Designing an antibody Fv against an M67 family peptidase

The target was an M67 family peptidase from Chloroflexota: MRCLGCSDLDAMSVVFRLRKKHWQQMRADAAHKAPEEACGLVAGLEGTSTKVYAVENSLHSPVKFRMDAQQQVDAFLKIEKKGWELAAIYHSHPNGPETPSITDIAEAAYPDVIHLIWSGLNGEWQCRGFIIRQGAFVEIGLEVLDQE

The starting Fv, numbered sequentially along each chain: VH: EVQLQQSGPELVQPGASVKISCKTSGYIRPSPRMHWVKQSHGKSLEWIGGILPLIGYKSYKQSFKDKATLTVDKSSSTAYMELNSLTSEDSAVYYCATRRYGYWGQGTLVTVSA VL: DILLTQSPAILSVSPGERVSFSCRASQSVDDPLHWFQQRINGSPRLLIEYPSTLASGIPSRFSGSGSGTDFTLTINSVESEDIADYYCQQSSGDTMTFGSGTKLEIK

This is the structural model for those sequences.
């Protein structure tokens, strides 16, 4: 599903690099929290992930998420202290869809942040990255780095 | 290149309010926490408070909680600080700054005239 | 809140001399401490992150050291462009604190 009105060149050229351990951390969090939606923040520097901050979904819902307010603030302060940036947020759709839901698009609270969506269809966890703005989304590339 | 552009100097009367703007350009990523800093003539830097634009979380130095109000307009990438009930002690240069990258605005001179 | 005390208030040195700026915290800190330069009529400029990491674009004559309560900024050969006020800064939780500042003068 493509974003209407977005610049194809700007959106299609964005690639976010995830270290393998951060990819695995998010997948484990999504699997552990299922059937509830998992969520969290991903810190980064220069387009590469530096740390994953799993946070509580205060809604405890299989179809919506809301990051716990205090844990969210605490993560932001830790990221600032390290000189990192918020590179992405993630949440899971244990039963799909693999793309942003109607709720995700409507509540686009993080317009300049990459959204990583973990879907658990067919017992396998997959992750796709998006930029979500009011009324639309566009998919971005993900590169998983093999780190020792 | 990230740049912080502040609104121009203000000459105001005691008891008035002033609203200073700080526009961020050059970002293609979420804005970090925006900080506001006061510097009276010949004095040290004094932190006023900060705001996280994405979630609206605000923090203030205790002495500024009743003096300053921080807001943000995400659509224009502009942060604001409003100072109320101005006195001569509020005459200073006010800076916005992002701590993560060490970027500072050019400063806004506020002069509270007698 | 942590109080940062800088001493001396004024350093007066000749070009080419080595100079050190002191910053003392009121309690031991694990959080990052930074150093800033502010030239006359200028905005502050980040010099040192997390007491010893040189910020991008800062000349190698600047260095930082220290831990716990005592921190030092050093210029190993002062140049005329270094005439400025120097501040240390520390974050604690969601707040920031600046030191009292040290003015560098060139004789």
């Amino acid at each position: 599903m493509r974003c209407l009105g977005c610049s194809d060149l700007d959106a299609m050229s964005v690639v976010f690099r995830l270290r393998k351990k951060h990819w695995q951390q998010m997948r484990a969090d999504a699997a552990h929290k299922a059937p509830e939606e998992a969520c969290g923040l991903v810190a980064g520097l220069e387009g590469t992930s530096t740390k994953v901050y799993a946070v509580e979904n205060s809604l405890h819902s299989p179809v919506k998420f809301r990051m716990d307010a205090q844990q969210q603030v605490d993560a932001f302060l830790k990221i600032e202290k390290k000189g990192w940036e918020l590179a992405a947020i993630y949440h899971s759709h244990p039963n799909g869809p693999e793309t942003p839901s109607i709720t995700d698009i409507a509540e686009a609270a993080y317009p300049d942040v990459i959204h990583l969506i973990w879907s658990g269809l067919n017992g396998e966890w997959q992750c796709r990255g998006f930029i979500i703005r009011q009324g639309a989304f566009v998919e971005i590339g993900l590169e998983v780095l093999d780190q020792e | 290149e990230v740049q912080l552009q502040q609104s121009g100097p203000e000459l105001v009367q005691p008891g008035a309010s002033v609203k200073i703007s700080c526009k961020t350009s050059g970002y293609i990523r979420p804005s970090p926490r925006m900080h506001w800093v006061k510097q009276s003539h010949g004095k040290s830097l004094e932190w006023i408070g900060g705001i996280l634009p994405l979630i609206g979380y605000k923090s203030y130095k205790q002495s500024f909680k009743d003096k300053a109000t921080l807001t943000v307009d995400k659509s224009s990438s502009t942060a604001y600080m409003e100072l109320n009930s101005l006195t001569s002690e509020d005459s200073a240069v006010y800076y916005c700054a992002t701590r993560r990258y060490g970027y500072w605005g050019q400063g806004t001179l506020v002069t509270v005239s007698a | 809140d942590i109080l940062l005390t800088q001493s001396p208030a004024i350093l007066s040195v000749s070009p080419g001399e080595r100079v050190s700026f002191s910053c003392r915290a009121s309690q031991s800190v694990d959080d990052p401490l930074h150093w800033f330069q502010q030239r006359i009529n200028g905005s502050p400029r980040l010099l040192i992150e997390y007491p010893s990491t040189l910020a991008s674009g800062i000349p190698s004559r600047f260095s930082g050291s220290g831990s716990g309560t005592d921190f030092t900024l050093t210029i190993n050969s002062v140049e005329s462009e270094d005439i400025a006020d120097y501040y240390c800064q520390q974050s604690s939780g969601d707040t920031m604190t600046f030191g009292s500042g040290t003015k560098l003068e060139i004789k």

All structures and binding effects described here came from computational prediction, not from laboratory measurement.

Step 1. VH I55S was likely a major setback. In CDR-H2, I55 had rested against the target's helical residues Q72 and F76, and with serine the model found no reliable pose. A small polar side chain probably could not cover that greasy surface.

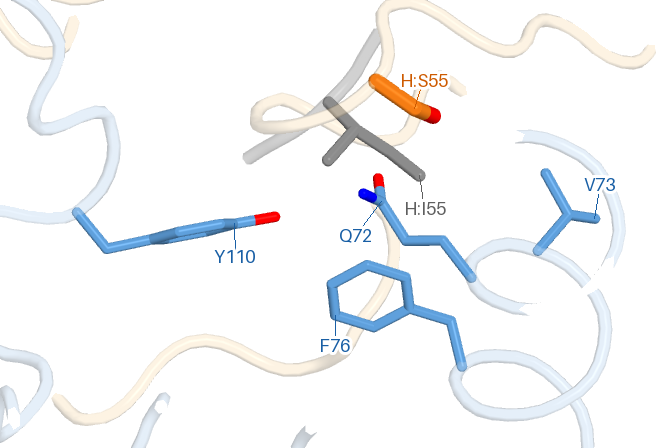
VH I55S near target Q72, V73, F76 and Y110, with the old side chain gray, the new one orange and the target's residues blue. These views use one predicted model apiece and draw its polar contacts as dashes; the text goes by what most predictions agree on, which may be fewer bonds.

Step 2. When VH Y57G and VL P32L were introduced, predicted binding weakened sharply. Y57 had touched target V73, and P32, in CDR-L1, had touched target K81. The variant could not be placed with confidence. Glycine removes an entire ring and leucine frees a constrained backbone, so either could have been responsible.

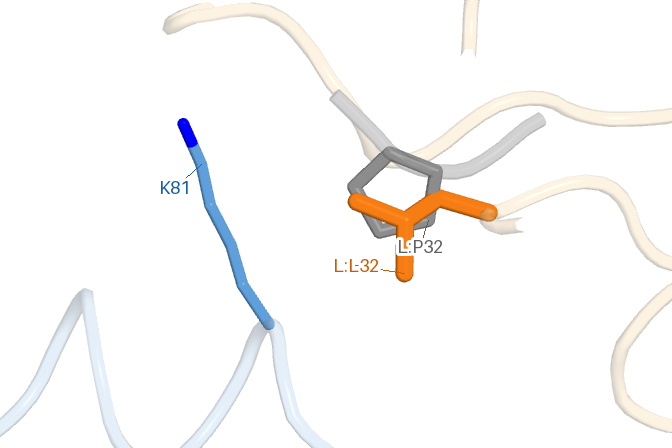
VL P32L beside target K81.

Step 3. With VH L52Q, binding was likely to be far poorer. L52 had leaned on target F76, and glutamine left the docking uncertain. The two side chains are similar in size, so the likely problem was a polar amide where the aromatic ring favored hydrocarbon.

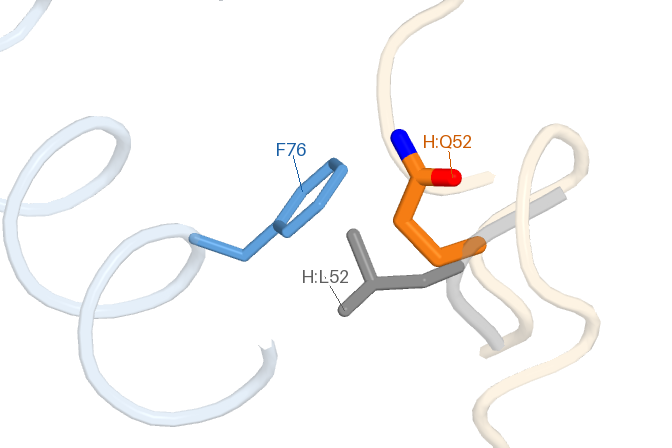
VH L52Q beside target F76.

Step 4. The binder with VH R29K, I55F and Y57I plus VL D31V was expected to bind much less avidly than the working design, still the starting Fv. R29 and D31 had formed salt bridges with target E85 and K81, respectively, while I55 and Y57 had covered the helix. No dependable complex emerged. Lysine kept its charge but valine could not pair with K81, though no single cause could be separated out.

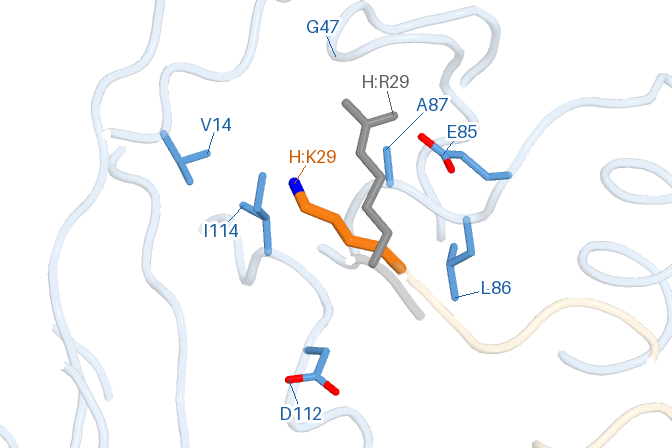
VH R29K among target residues including E85, L86 and D112.

Step 5. VH R29K, P30L, R33N and L54M together were likely a large step backward. Besides R29's link to target E85, the original residues had supplied a graze of L86 from P30, a salt bridge to E80 from R33, and packing on F76 and Y110 from L54. The new pose was unreliable. Losing the charge opposite E80 was one plausible cause among several.

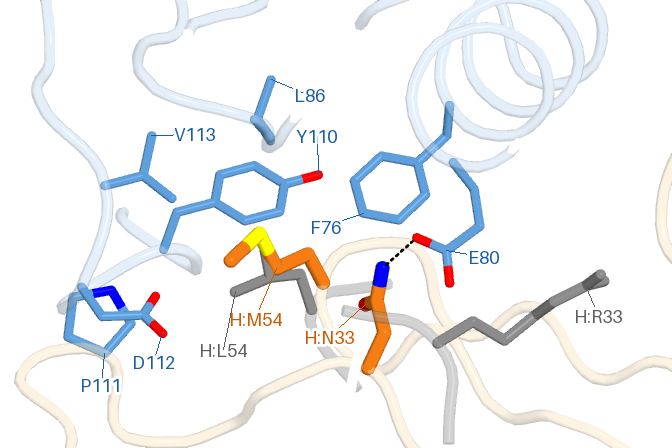
VH L54M and R33N near target F76, E80 and Y110.

Step 6. Introducing VH I28N improved predicted binding. Neither isoleucine nor asparagine at this CDR-H1 position held a steady contact with the target, so the contacts did not explain the gain. The mutation entered the working design.

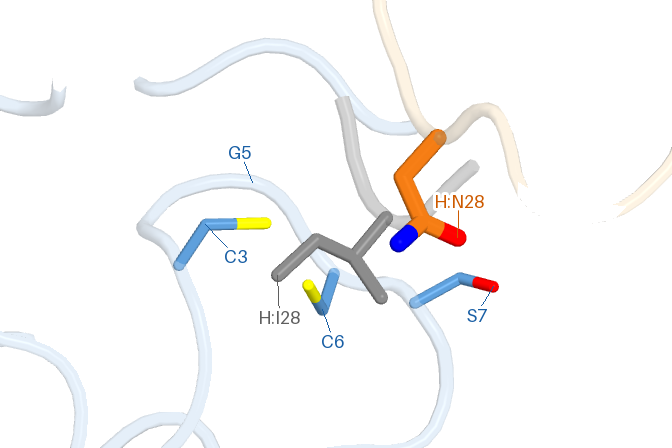
VH I28N with target C3, G5, C6 and S7.

Step 7. With VH Y57Q and VL Y50F, binding was likely to be much poorer. Y57 had met target V73, while Y50, in CDR-L2, had lain against target K82 and hydrogen-bonded to the backbone of K82 and G83. The model could not settle on a pose. Phenylalanine lacks the hydroxyl for such bonds, and glutamine is a poor partner for valine, so both were suspects.

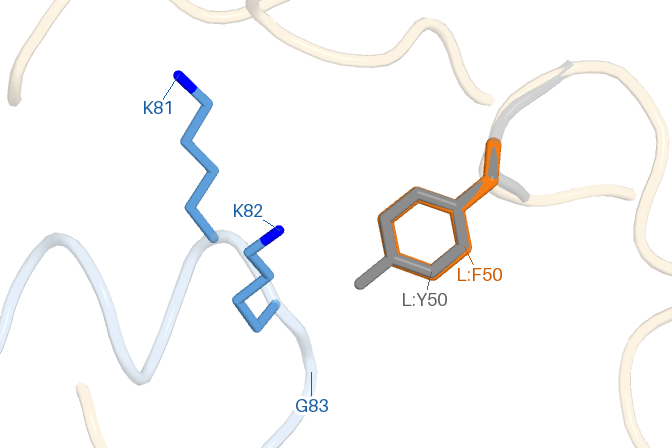
VL Y50F, laid onto the earlier design's pose, near target K81, K82 and G83.

Step 8. The binder with VH Y27I, L52F and R100Q plus VL M96W was expected to bind more avidly than the working design. L52 had reached only target F76, whereas F52 also reached L77 and E80. In CDR-H3, R100 had lain along target E80, K81 and G83, and Q100 instead hydrogen-bonded to the backbone of W84. Positions 27 and 96 gave up faint contacts with target E85 and E80. Elsewhere, VH L54 lost its packing on target V113, and VL P32 its packing on K81. The broader nonpolar surface and the new hydrogen bond may have outweighed these losses, but neither was tested alone. All four mutations were kept.

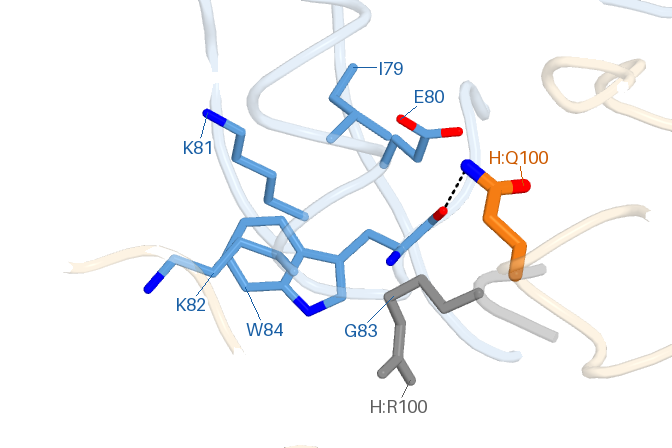
VH R100Q beside the target stretch from I79 to W84.

Step 9. VH R29Q with VL D94Y was likely a severe setback. By then R29 only brushed target E85 and D112, and D94, in CDR-L3, sat against target L77. No trustworthy pose remained. Removing a positive charge near two acids, or crowding L77 with a ring, might have accounted for it.

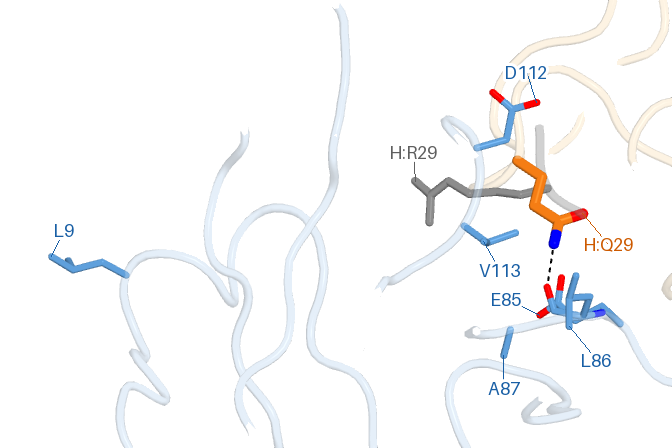
VH R29Q near target E85, L86 and D112.

Step 10. When VH P30T and VL S92H were introduced, modelled binding strengthened. Proline had rested on target L86, and threonine rested on the neighboring E85, where its polar side chain may have been a good match. Position 92 had no steady contact before or after, though an indirect effect was possible. Both mutations were carried forward.

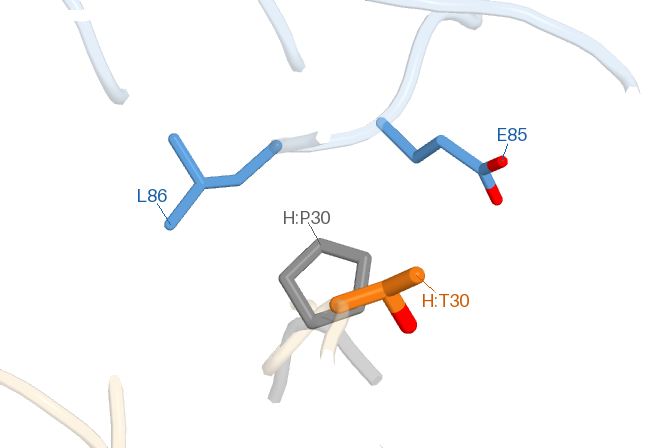
VH P30T beside target E85 and L86.

Step 11. With VH N28S, R29G and I55L plus VL P32I, binding was likely to be poorer. Position 28 stayed off the target, position 29 still only skimmed it, and L55 preserved isoleucine's contacts with target Q72, V73 and F76. I32 pressed more firmly on target K81 than proline had, and VL H92 gained a backbone hydrogen bond to that lysine. However, VL D31 lost its packing and salt bridge with K81, and VL D94 came away from target L77. Those losses probably mattered more than the gains.

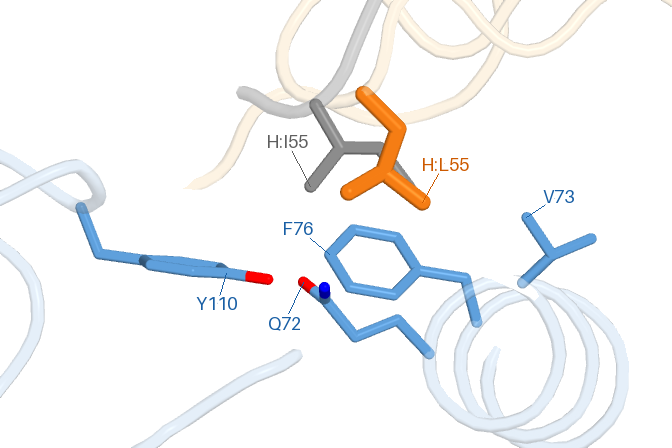
VH I55L with target Q72, V73, F76 and Y110.

Step 12. The binder with VH L54Y and VL S91F was predicted to bind less avidly than the working design. Leucine had spanned target F76 and Y110, but tyrosine kept only Y110. Where S91 had grazed target K81, F91 packed against E80 and K81. VH R99 gained contact with that same pair and VL G93 a backbone hydrogen bond to K81, while VL D31 lost its packing there. Extra contacts at this charged end of the helix apparently did not make up for what was surrendered, including the hold on F76.

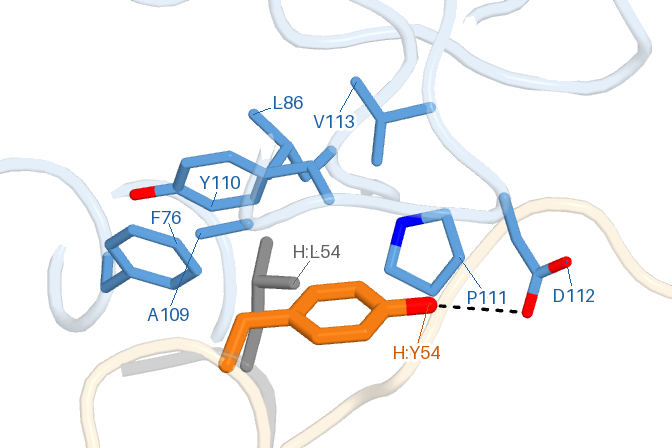
VH L54Y among target residues including F76, Y110 and V113.

Step 13. VH N28S, L54R and K58E with VL D31K were likely a heavy loss. N28 and K58 had made no lasting contact, but L54 had lain against target F76 and Y110, and D31 had paired with target K81. The variant had no credible docking. It put a charge into an aromatic patch and a lysine opposite a lysine, and either could have been disruptive.

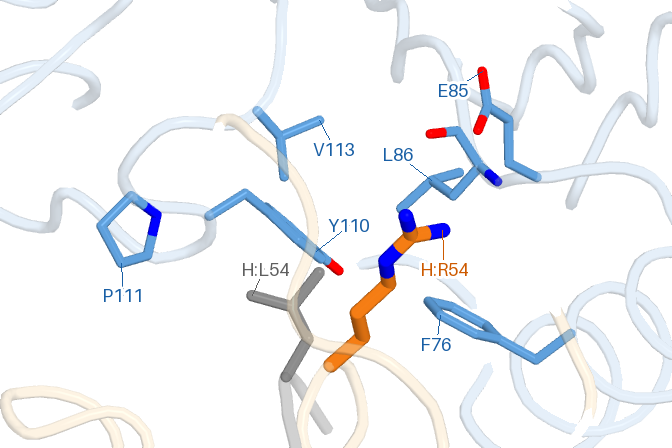
VH L54R, laid onto the earlier design's pose, near target F76, Y110 and V113.

Step 14. Introducing VH I55Y weakened predicted binding greatly. Isoleucine had fitted against target Q72, V73 and F76, and tyrosine gave no convincing pose. Since serine had also fared badly alone, and leucine had preserved the contacts, this site seemed to need a medium-sized aliphatic side chain.

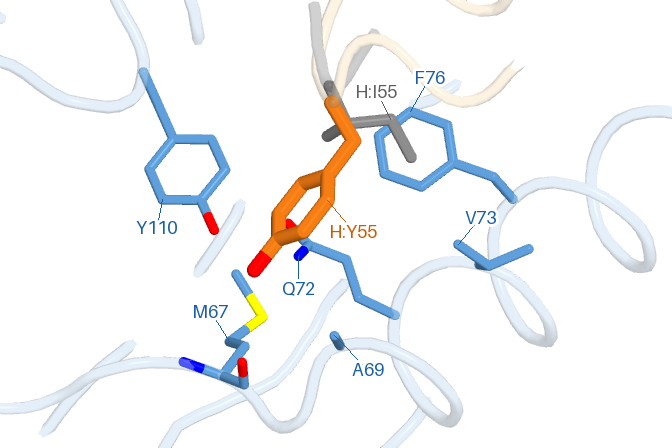
VH I55Y, laid onto the earlier design's pose, near target Q72, V73 and F76.

Step 15. With VH R33N and VL D31I, binding was likely to be far poorer. R33 and D31 had packed against and formed salt bridges with target E80 and K81, respectively, and the model could no longer place the Fv reliably. Neutral replacements presumably left those neighboring charges without their counter-charges, though the share of each was unknown.

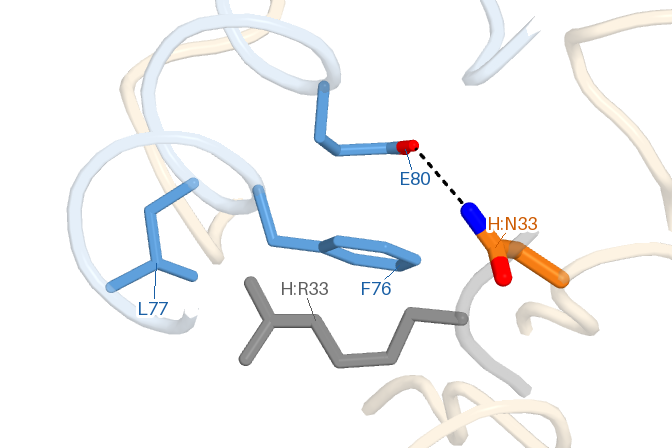
VH R33N near target F76, L77 and E80.

Step 16. The binder with VH R99K was expected to bind about as avidly as the working design. Neither side chain at this CDR-H3 position touched the target steadily, and the swap conserved the charge, which fitted the neutral result. Arginine stayed.

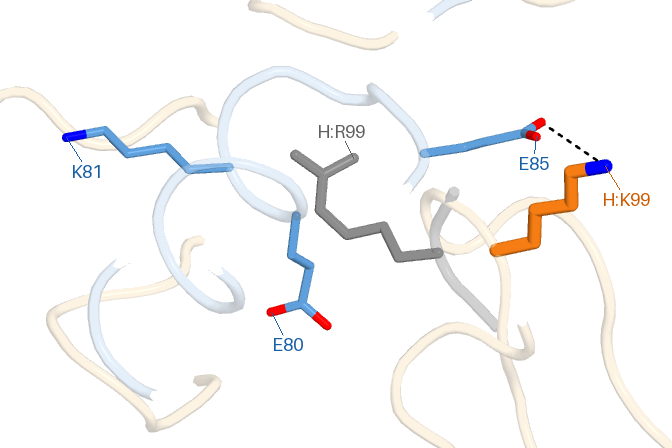
VH R99K with target E80, K81 and E85.

The best design was the one from step 10, carrying VH Y27I, I28N, P30T, L52F and R100Q with VL S92H and M96W. It had a confidently modelled interface and was predicted to bind far better than the starting Fv.

Its sequence was: VH: EVQLQQSGPELVQPGASVKISCKTSGINRTSPRMHWVKQSHGKSLEWIGGIFPLIGYKSYKQSFKDKATLTVDKSSSTAYMELNSLTSEDSAVYYCATRQYGYWGQGTLVTVSA VL: DILLTQSPAILSVSPGERVSFSCRASQSVDDPLHWFQQRINGSPRLLIEYPSTLASGIPSRFSGSGSGTDFTLTINSVESEDIADYYCQQSHGDTWTFGSGTKLEIK

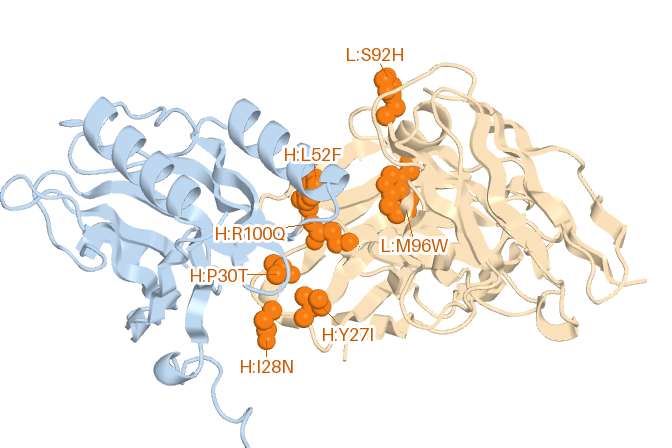
The final complex, with the target pale blue, the binder pale orange and the side chains that differ from the start as orange spheres.

The predictions favored a binder that covered the target's helix from Q72 to K81 with two kinds of chemistry. Its largely nonpolar stretch took hydrophobic side chains from VH: phenylalanine at 52 against F76 and L77, leucine at 54 across F76 and Y110, isoleucine at 55 against Q72, V73 and F76, and tyrosine at 57 on V73. Its charged end took complementary partners, with VH R33 and H35 at E80 and VL D31 at K81. VL D94 on target L77 and VH T30 on target E85 completed the interface.

The predictions argued against glutamine at VH 52 and against either a tiny polar residue or a bulky ring at VH 55. They also disfavored every variant that replaced VH R33, L54 or Y57, or VL D31, although those mutations always came with others. Above all, they favored keeping both the packing on F76 and the salt bridges to E80 and K81 over trading them for new contacts nearby.